# Mutating a nanobody against a bacterial mannose-6-phosphate isomerase

The target is a bacterial protein of the cupin superfamily, annotated as a mannose-6-phosphate isomerase. The site in question consists almost entirely of loops, and the binder is a 121-residue nanobody. Every structure and binding outcome described here is computed, not measured.

Target sequence: MSEAVVSPVQRVRTVPKPWGHEEIFALVEGRFCGKTLHVKAGHSLSLQYHEVKEEVIAVQSGNALVEVGPDATALTELRLGPGDSLHLPPGMVHRVTAIDDLVLLEASTTELDDVVRLEDRYGREGTSAP

Starting nanobody: QVQLQESGGGLEQPGGSLRLSCATSGVNITINRVGWYRQAPGKQRELVATFFKLGRTNYADFVEGRFTISRDNAKNTVYLQMNGLRPEDTAVYYCHAIAKPRGREYYNEYWGQGTQVTVSS

The predicted pose of the binder on its target:
């Protein structure tokens, strides 16, 4: 590389959600994505899995209840606090519930539209949007 | 309505083979994955193999390369080829699908009735 060009400084992209918001602070298409998720106390993310997207979530602040398993009838409950990290491979069904105000870090591959949302008894009917 | 019909179970000797079939029926459905679970008496149901919409497959560790999941889109059928059968493979095998009828917002899970596989000891 004879002359390196400094990349333009970008603003972090904020995406509003029924449970709070997310900030996409890194996106290099085809390589990696980094997000911070701000989840209001008592709110849950969708019950979902990814067909190809692989991710790791970590708690920066607050406490999360994470349901995780091969399908919605066989979920295990995990409690994650600051400094805890959980690998969510493709196909793994999961749901994150904020026990208190929660900040999650997410590192993932870049398949941002790869979400399979499952219908559940707690989902969009009761917890996600005031 | 999405319906799953398993077939192909039966009695086999150790080292033998069986091919299970799961036919999926329903009007204007999107299938994101079809897989096989099994449940032996007194045990929890466990994942055996999964075939995802884009062709990726996953297998439980206990499969040890003996089983192969495949899909025939023309017949809306997913197969589990089971080779090298062992007595511990004795179980009811259930087809499982994650699918969404057209016009729906969310995917749902569907289960077949199950097919018995028995491997003599």
């Amino acid at each position: 590389m004879s002359e390196a060009v400094v990349s333009p400084v970008q603003r972090v992209r904020t995406v509003p959600k029924p449970w709070g918001h997310e900030e996409i602070f890194a996106l290099v298409e085809g390589r990696f994505c980094g997000k911070t998720l701000h989840v209001k106390a008592g709110h849950s993310l969708s019950l979902q899995y990814h067909e190809v997207k692989e991710e790791v979530i970590a708690v920066q602040s607050g406490n999360a209840l994470v349901e995780v398993g091969p399908d919605a009838t066989a979920l295990t409950e995990l409690r994650l606090g600051p400094g805890d990290s959980l690998h969510l491979p493709p196909g793994m069904v999961h749901r994150v519930t904020a026990i208190d105000d929660l900040v999650l870090l997410e590192a993932s591959t870049t398949e941002l539209d790869d979400v399979v949302r499952l219908e559940d008894r707690y989902g969009r009917e009761g917890t996600s949007a005031p | 309505q999405v319906q799953l019909q398993e077939s192909g179970g039966g009695l086999e000797q150790p080292g033998g083979s069986l091919r299970l079939s799961c036919a999926t029926s329903g009007v204007n459905i999107t299938i994101n994955r079809v897989g096989w679970y099994r449940q032996a008496p007194g045990k929890q149901r466990e994942l055996v193999a999964t075939f995802f919409k884009l062709g990726r497959t996953n297998y439980a560790d206990f499969v040890e390369g003996r089983f192969t999941i495949s899909r025939d889109n023309a017949k809306n059928t997913v197969y589990l080829q089971m080779n090298g059968l062992r007595p511990e493979d004795t179980a009811v095998y259930y087809c499982h699908a994650i699918a969404k009828p057209r016009g729906r917002e969310y995917y749902n899970e569907y289960w077949g009735q199950g097919t018995q596989v028995t491997v003599s000891s």

Numbering runs sequentially along each chain, without an antibody scheme. On the target, the site includes Tyr49, Glu51, Pro70 to Ala72, Pro90, Gly91 and Val116 to Glu119. The nanobody meets it with all three binding loops (CDR1, CDR2 and CDR3) and part of its framework. Each step mutates the parent, meaning the best nanobody so far, and is compared with it.

## Step 1: Ile98Asn

The nanobody's Ile98, in CDR3, rests against target Tyr49 and Leu118. Is the Ile98Asn variant expected to keep, gain or lose binding?

Prediction: It is likely to lose a great deal, and no reliable bound arrangement emerges. A polar amide is probably a poor partner for an aromatic ring and a leucine. The parent stays.

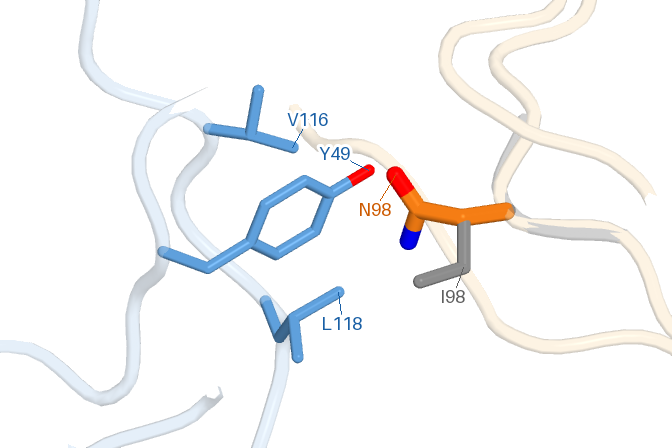
Ile98Asn overlaid on the parent's pose near target Tyr49, Val116 and Leu118, with the old side chain gray, the new one orange and target residues blue. Each close-up shows one of several predicted models, with close polar atoms joined by dashes; some don't hold up in repeat predictions, and the text doesn't count them.

## Step 2: Phe52Arg

In CDR2, Phe52 lies against target Glu51 and Gly91. Does the Phe52Arg variant outperform the parent at binding?

Prediction: No, it underperforms badly, and its placement on the target is uncertain. Although arginine could in principle pair with a glutamate, this spot seems to favor a flat ring over a flexible, charged chain. Phe52 remains.

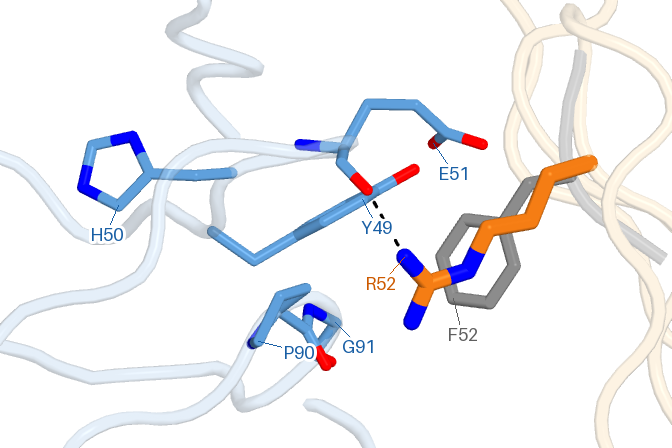
Phe52Arg with target Tyr49, His50, Glu51, Pro90 and Gly91.

## Step 3: Ile98Pro

This mutation also replaces the CDR3 isoleucine that touches target Tyr49 and Leu118. How would you characterise the impact of Ile98Pro on the bound state?

Prediction: The bound state is strongly destabilised, with no dependable model of the complex. Proline is nonpolar, but it restricts the backbone and lacks an amide hydrogen, which may distort the base of CDR3. The mutation is dropped.

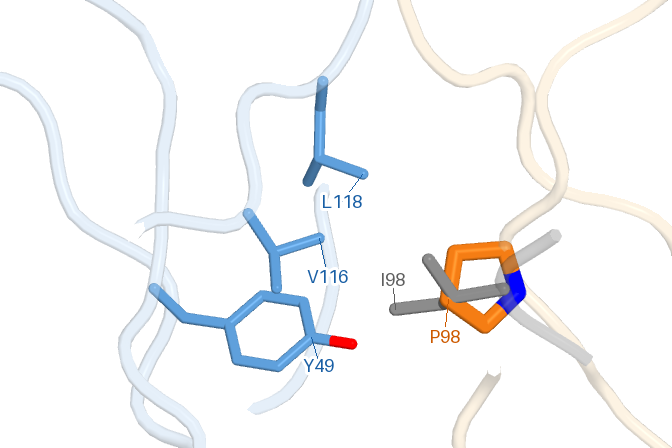
Ile98Pro overlaid on the parent's pose, beside target Tyr49, Val116 and Leu118.

## Step 4: Arg33Leu

Arg33, in CDR1, leans on target Tyr49 and hydrogen-bonds to the backbone of target Pro70 and Gly91. Does the Arg33Leu variant bind more tightly than the parent?

Prediction: No; binding is expected to be far weaker, and the nanobody finds no convincing position. Leucine cannot donate side-chain hydrogen bonds, so it presumably loses the link between those target loops. Arg33 stays.

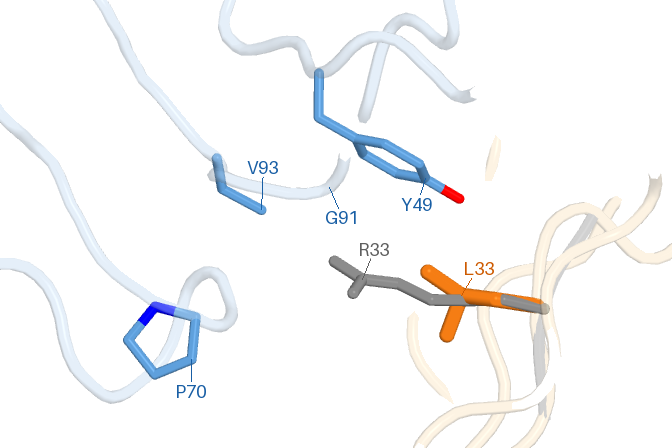
Arg33Leu overlaid on the parent's pose, with target Tyr49, Pro70, Gly91 and Val93.

## Step 5: Arg56Met

Arg56, in CDR2, hydrogen-bonds to the backbone of target Glu51 and touches target Pro90. Should Arg56Met keep, gain or lose binding?

Prediction: A large loss is likely, and the binding mode is unresolved. Methionine offers a long, flexible chain but no guanidinium group, which suggests that arginine's polar tip matters here. The parent is unchanged.

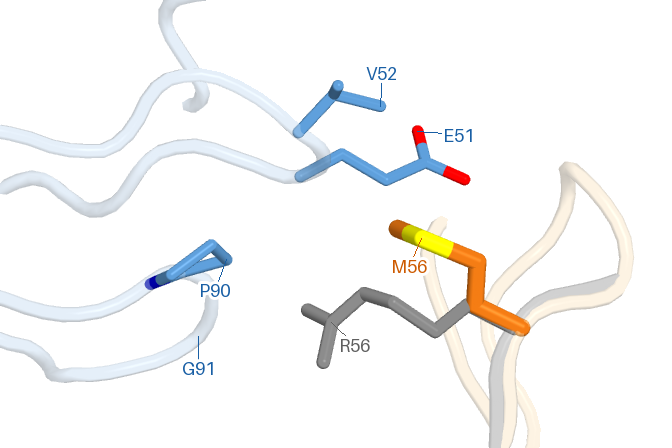
Arg56Met overlaid on the parent's pose, near target Glu51, Val52, Pro90 and Gly91.

## Step 6: Phe52Tyr

Here a hydroxyl is added to the CDR2 ring that sits against target Glu51 and Gly91. Does the Phe52Tyr variant outperform the parent?

Prediction: Yes, it outperforms in modelled binding. Tyr52 keeps both contacts and also reaches target Tyr49, while the nanobody's Arg33 stops touching that residue. No new hydrogen bond appears, so the benefit may come from a slightly longer aromatic side chain filling the space better. This variant becomes the parent.

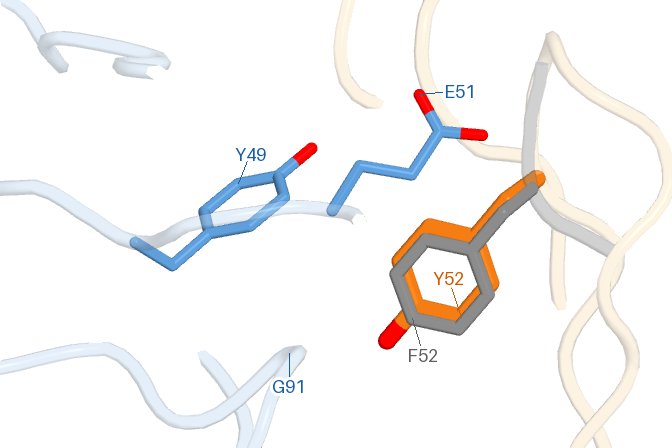
Phe52Tyr among target Tyr49, Glu51 and Gly91.

## Step 7: Leu54Val

Leu54, in CDR2, touches target Glu51 and hydrogen-bonds to it through its own backbone. What is the impact of Leu54Val on the bound state?

Prediction: The bound state is stabilised. Val54 makes the same contacts, while the nanobody's Asn32 shifts its packing from target Tyr49 to Glu51. The smaller side chain may let the loops settle differently, but the contacts do not clearly explain the gain. Val54 is carried forward alongside Tyr52.

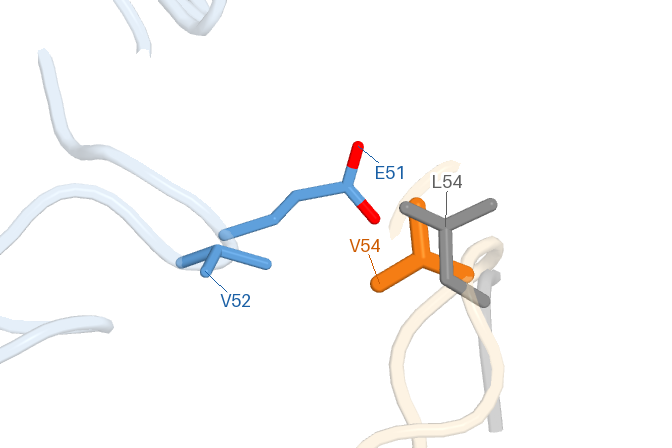
Leu54Val next to target Glu51 and Val52.

## Step 8: Tyr52Phe + Val54Ile + Arg56Leu + Tyr107Leu

In CDR2, Tyr52 touches target Tyr49, Glu51 and Gly91, Val54 touches Glu51, and Arg56 now bonds to the backbone of both Glu51 and Pro90. In CDR3, Tyr107 rests on target Val116 and pairs backbone to backbone with Arg117 and Glu119. With all four mutated, does the nanobody bind more tightly?

Prediction: No; computed binding is much weaker, without a trustworthy complex. Losing Arg56 is a plausible cause, given step 5, but the mutations cannot be separated. None is kept.

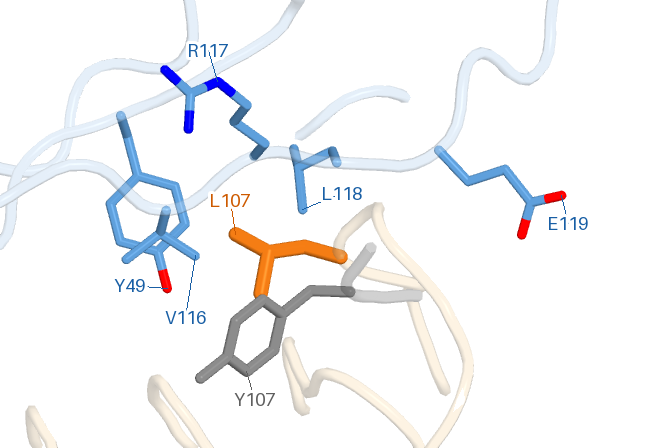
Tyr107Leu overlaid on the parent's pose, with target Tyr49 and Val116 to Glu119.

## Step 9: Arg33Thr

In the current parent, Arg33 of CDR1 hydrogen-bonds to the backbone of target Pro70 and Gly91. Is Arg33Thr expected to keep, gain or lose binding?

Prediction: It is likely to lose heavily, and no clear docking results. Threonine can donate a hydrogen bond, unlike leucine, but is probably too short to bridge those loops. The arginine is retained.

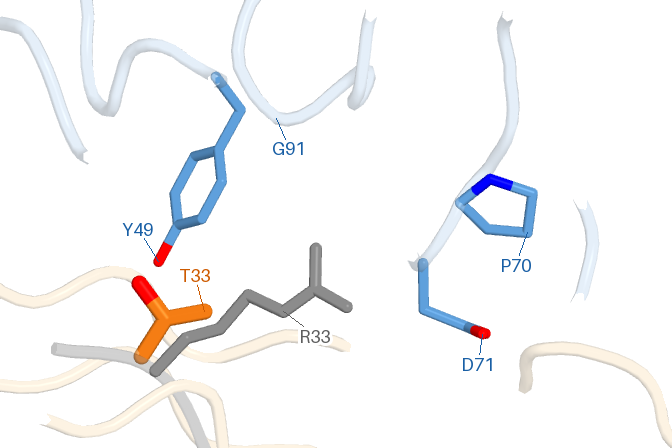
Arg33Thr overlaid on the parent's pose, near target Tyr49, Pro70, Asp71 and Gly91.

## Step 10: Arg33Lys + Val54Thr + Arg56Glu + Tyr107Gln

These mutations replace both arginines that bond to the target's backbone, the valine beside target Glu51 and the tyrosine on target Val116. Does the combination outperform the parent?

Prediction: No, it underperforms by a wide margin, and its position is uncertain. Lysine keeps the charge with fewer hydrogen-bonding options, and Glu56 would put a negative charge near target Glu51. Either could hurt, though no single mutation can be blamed. The parent stands.

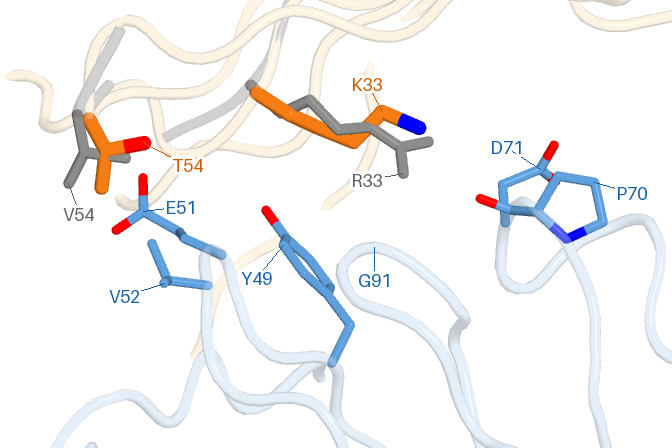
Arg33Lys and Val54Thr overlaid on the parent's pose, with target Tyr49, Glu51, Val52, Pro70, Asp71 and Gly91.

## Step 11: Glu109Ser

Glu109, in CDR3, touches target Ala72 and hydrogen-bonds to its backbone, while lying near the like-charged target Asp71. How does Glu109Ser affect the bound state?

Prediction: The bound state is destabilised. Ser109 makes no lasting contact with the target, although the nanobody's Asn32 regains its packing on Tyr49. The hold on Ala72 appears to be worth more than relief from charge repulsion. Glu109 stays.

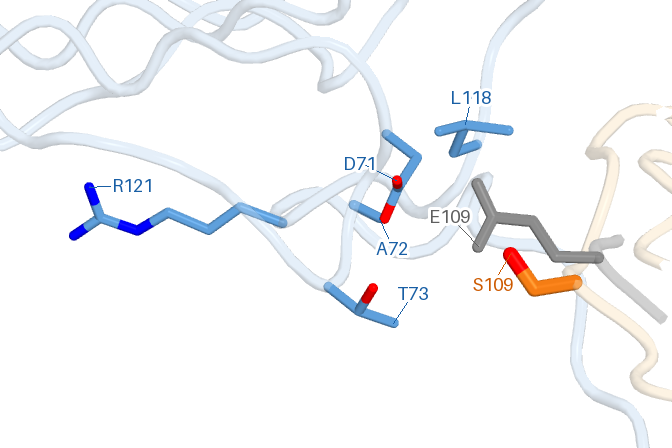
Glu109Ser with target Asp71, Ala72, Thr73, Leu118 and Arg121.

## Step 12: Glu109Trp

The same glutamate, bonded to target Ala72 and close to Asp71, now becomes a large aromatic residue. Does the Glu109Trp variant bind more tightly than the parent?

Prediction: No; binding is predicted to be far weaker. Trp109 touches target Ala72 and Leu118 but lacks the hydrogen bond, and the nanobody's Arg56 loses its bond to target Pro90. The bulk may nudge the whole nanobody, and nonpolar contact does not seem to replace the polar one. The mutation is discarded.

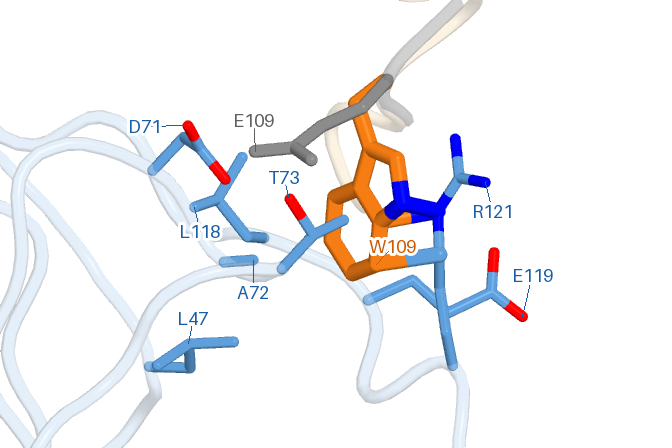
Glu109Trp with target Leu47, Asp71, Ala72, Thr73, Leu118, Glu119 and Arg121.

## Step 13: Asn108Pro

Asn108, in CDR3, hydrogen-bonds to target Glu119. Would you expect Asn108Pro to keep, gain or lose binding?

Prediction: A severe loss is likely, with no reliable bound structure. Beyond removing that bond, proline may bend the backbone next to the nanobody's Tyr107, upsetting its pairing with the target. The parent is kept.

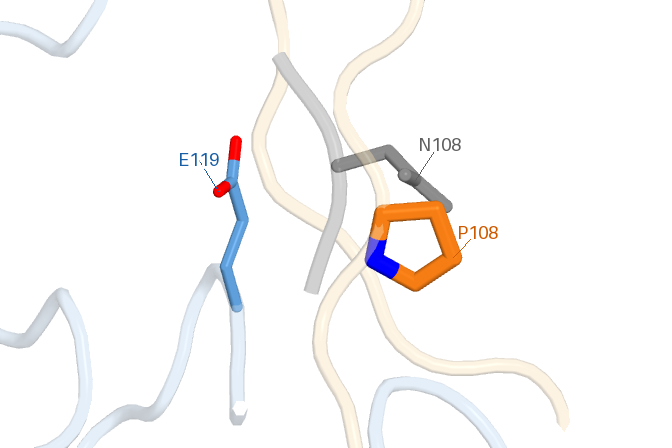
Asn108Pro beside target Glu119.

## Step 14: Arg56Ile

Arg56 of CDR2 touches target Pro90 and bonds to the backbone of both Pro90 and Glu51. Does the Arg56Ile variant outperform the parent?

Prediction: No, it falls far behind in modelled binding. Ile56 only grazes target Glu51 and Val52, and the nanobody's Lys53 loses its backbone hydrogen bond to Glu51. Arginine's bonds therefore seem to help hold the neighboring part of CDR2 in place. Arg56 remains.

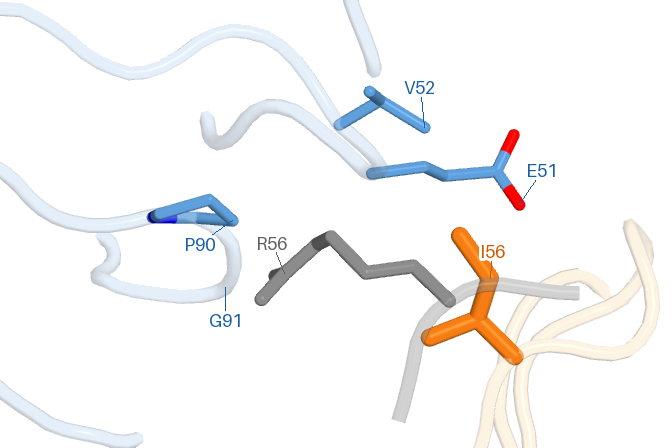
Arg56Ile near target Glu51, Val52, Pro90 and Gly91.

## Step 15: Asn28Gly + Ile98Val + Pro101Tyr + Asn108Ser

Asn28 in CDR1 and Pro101 in CDR3 have no consistent target contact. Ile98 touches target Tyr49 and Leu118, and Asn108 bonds to target Glu119. How would you characterise the joint impact of these mutations on the bound state?

Prediction: The bound state is stabilised. Gly28 and Tyr101 also lack lasting contacts, Val98 keeps only Tyr49, and Ser108 just brushes Glu119. Elsewhere, the nanobody's Asn32 gains packing on target Tyr49 and its Tyr106 reaches target Glu125.

Altered loop shapes might account for the gain, but no mutation can be credited alone. In this combination the Asn108 hydrogen bond is dispensable, which points to backbone strain as the trouble in step 13. All four mutations are carried forward.

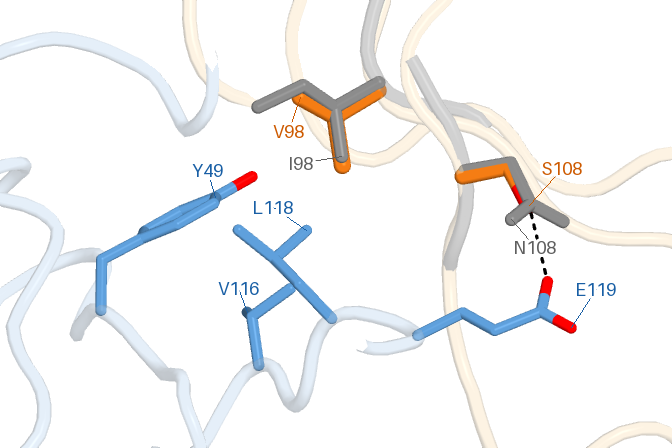
Ile98Val and Asn108Ser with target Tyr49, Val116, Leu118 and Glu119.

## Step 16: Tyr52Ile

Tyr52 of CDR2 lies against target Tyr49, Glu51 and Gly91. Does the Tyr52Ile variant bind more tightly than the parent?

Prediction: No; expected binding is much weaker, and no credible complex forms. A branched aliphatic chain probably cannot cover the surface that a ring does, so hydrophobicity alone seems insufficient. Tyr52 stays.

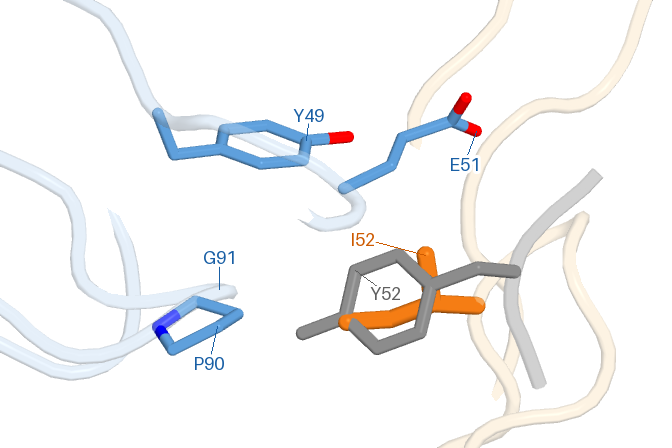
Tyr52Ile with target Tyr49, Glu51, Pro90 and Gly91.

## The resulting nanobody

The best design comes from step 15 and carries Asn28Gly + Phe52Tyr + Leu54Val + Ile98Val + Pro101Tyr + Asn108Ser. It is predicted to bind far better than the starting nanobody, and its interface is modelled with confidence.

Final nanobody: QVQLQESGGGLEQPGGSLRLSCATSGVGITINRVGWYRQAPGKQRELVATFYKVGRTNYADFVEGRFTISRDNAKNTVYLQMNGLRPEDTAVYYCHAVAKYRGREYYSEYWGQGTQVTVSS

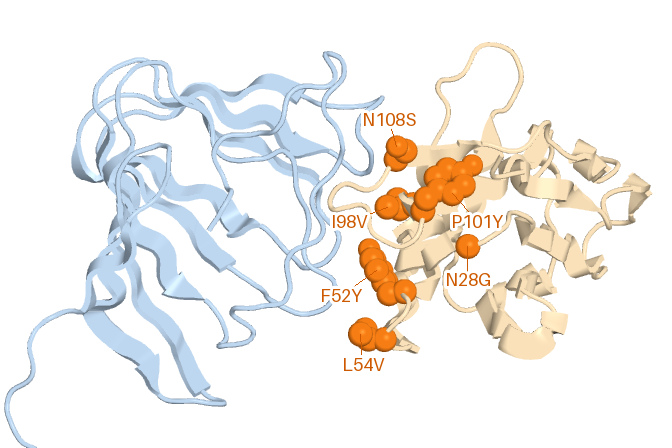
The whole final complex, with the target pale blue, the nanobody pale orange and the side chains that differ from the start as orange spheres.

## What this target wants from a binder

The predictions favor long hydrogen-bond donors that reach the target's loop backbone: Arg33 for target Pro70 and Gly91, and Arg56 for target Glu51. They favor an aromatic ring at binder position 52, preferably tyrosine, against target Tyr49, Glu51 and Gly91. Valine is preferred to leucine at 54, and isoleucine or valine suits 98, against target Tyr49. Glutamate at 109, which bonds to target Ala72, does better than serine or tryptophan despite the nearby acid.

The binder's Asn32, Tyr37, Lys53, Tyr106 and Tyr107 also carry the modelled interface, with Tyr107 pairing along the backbone of target Arg117 and Glu119. None is mutated alone, so their side-chain preferences remain open.

The predictions argue against short or nonpolar replacements for Arg33 and Arg56, nonaromatic residues at 52, asparagine at 98, and proline at 98 or 108.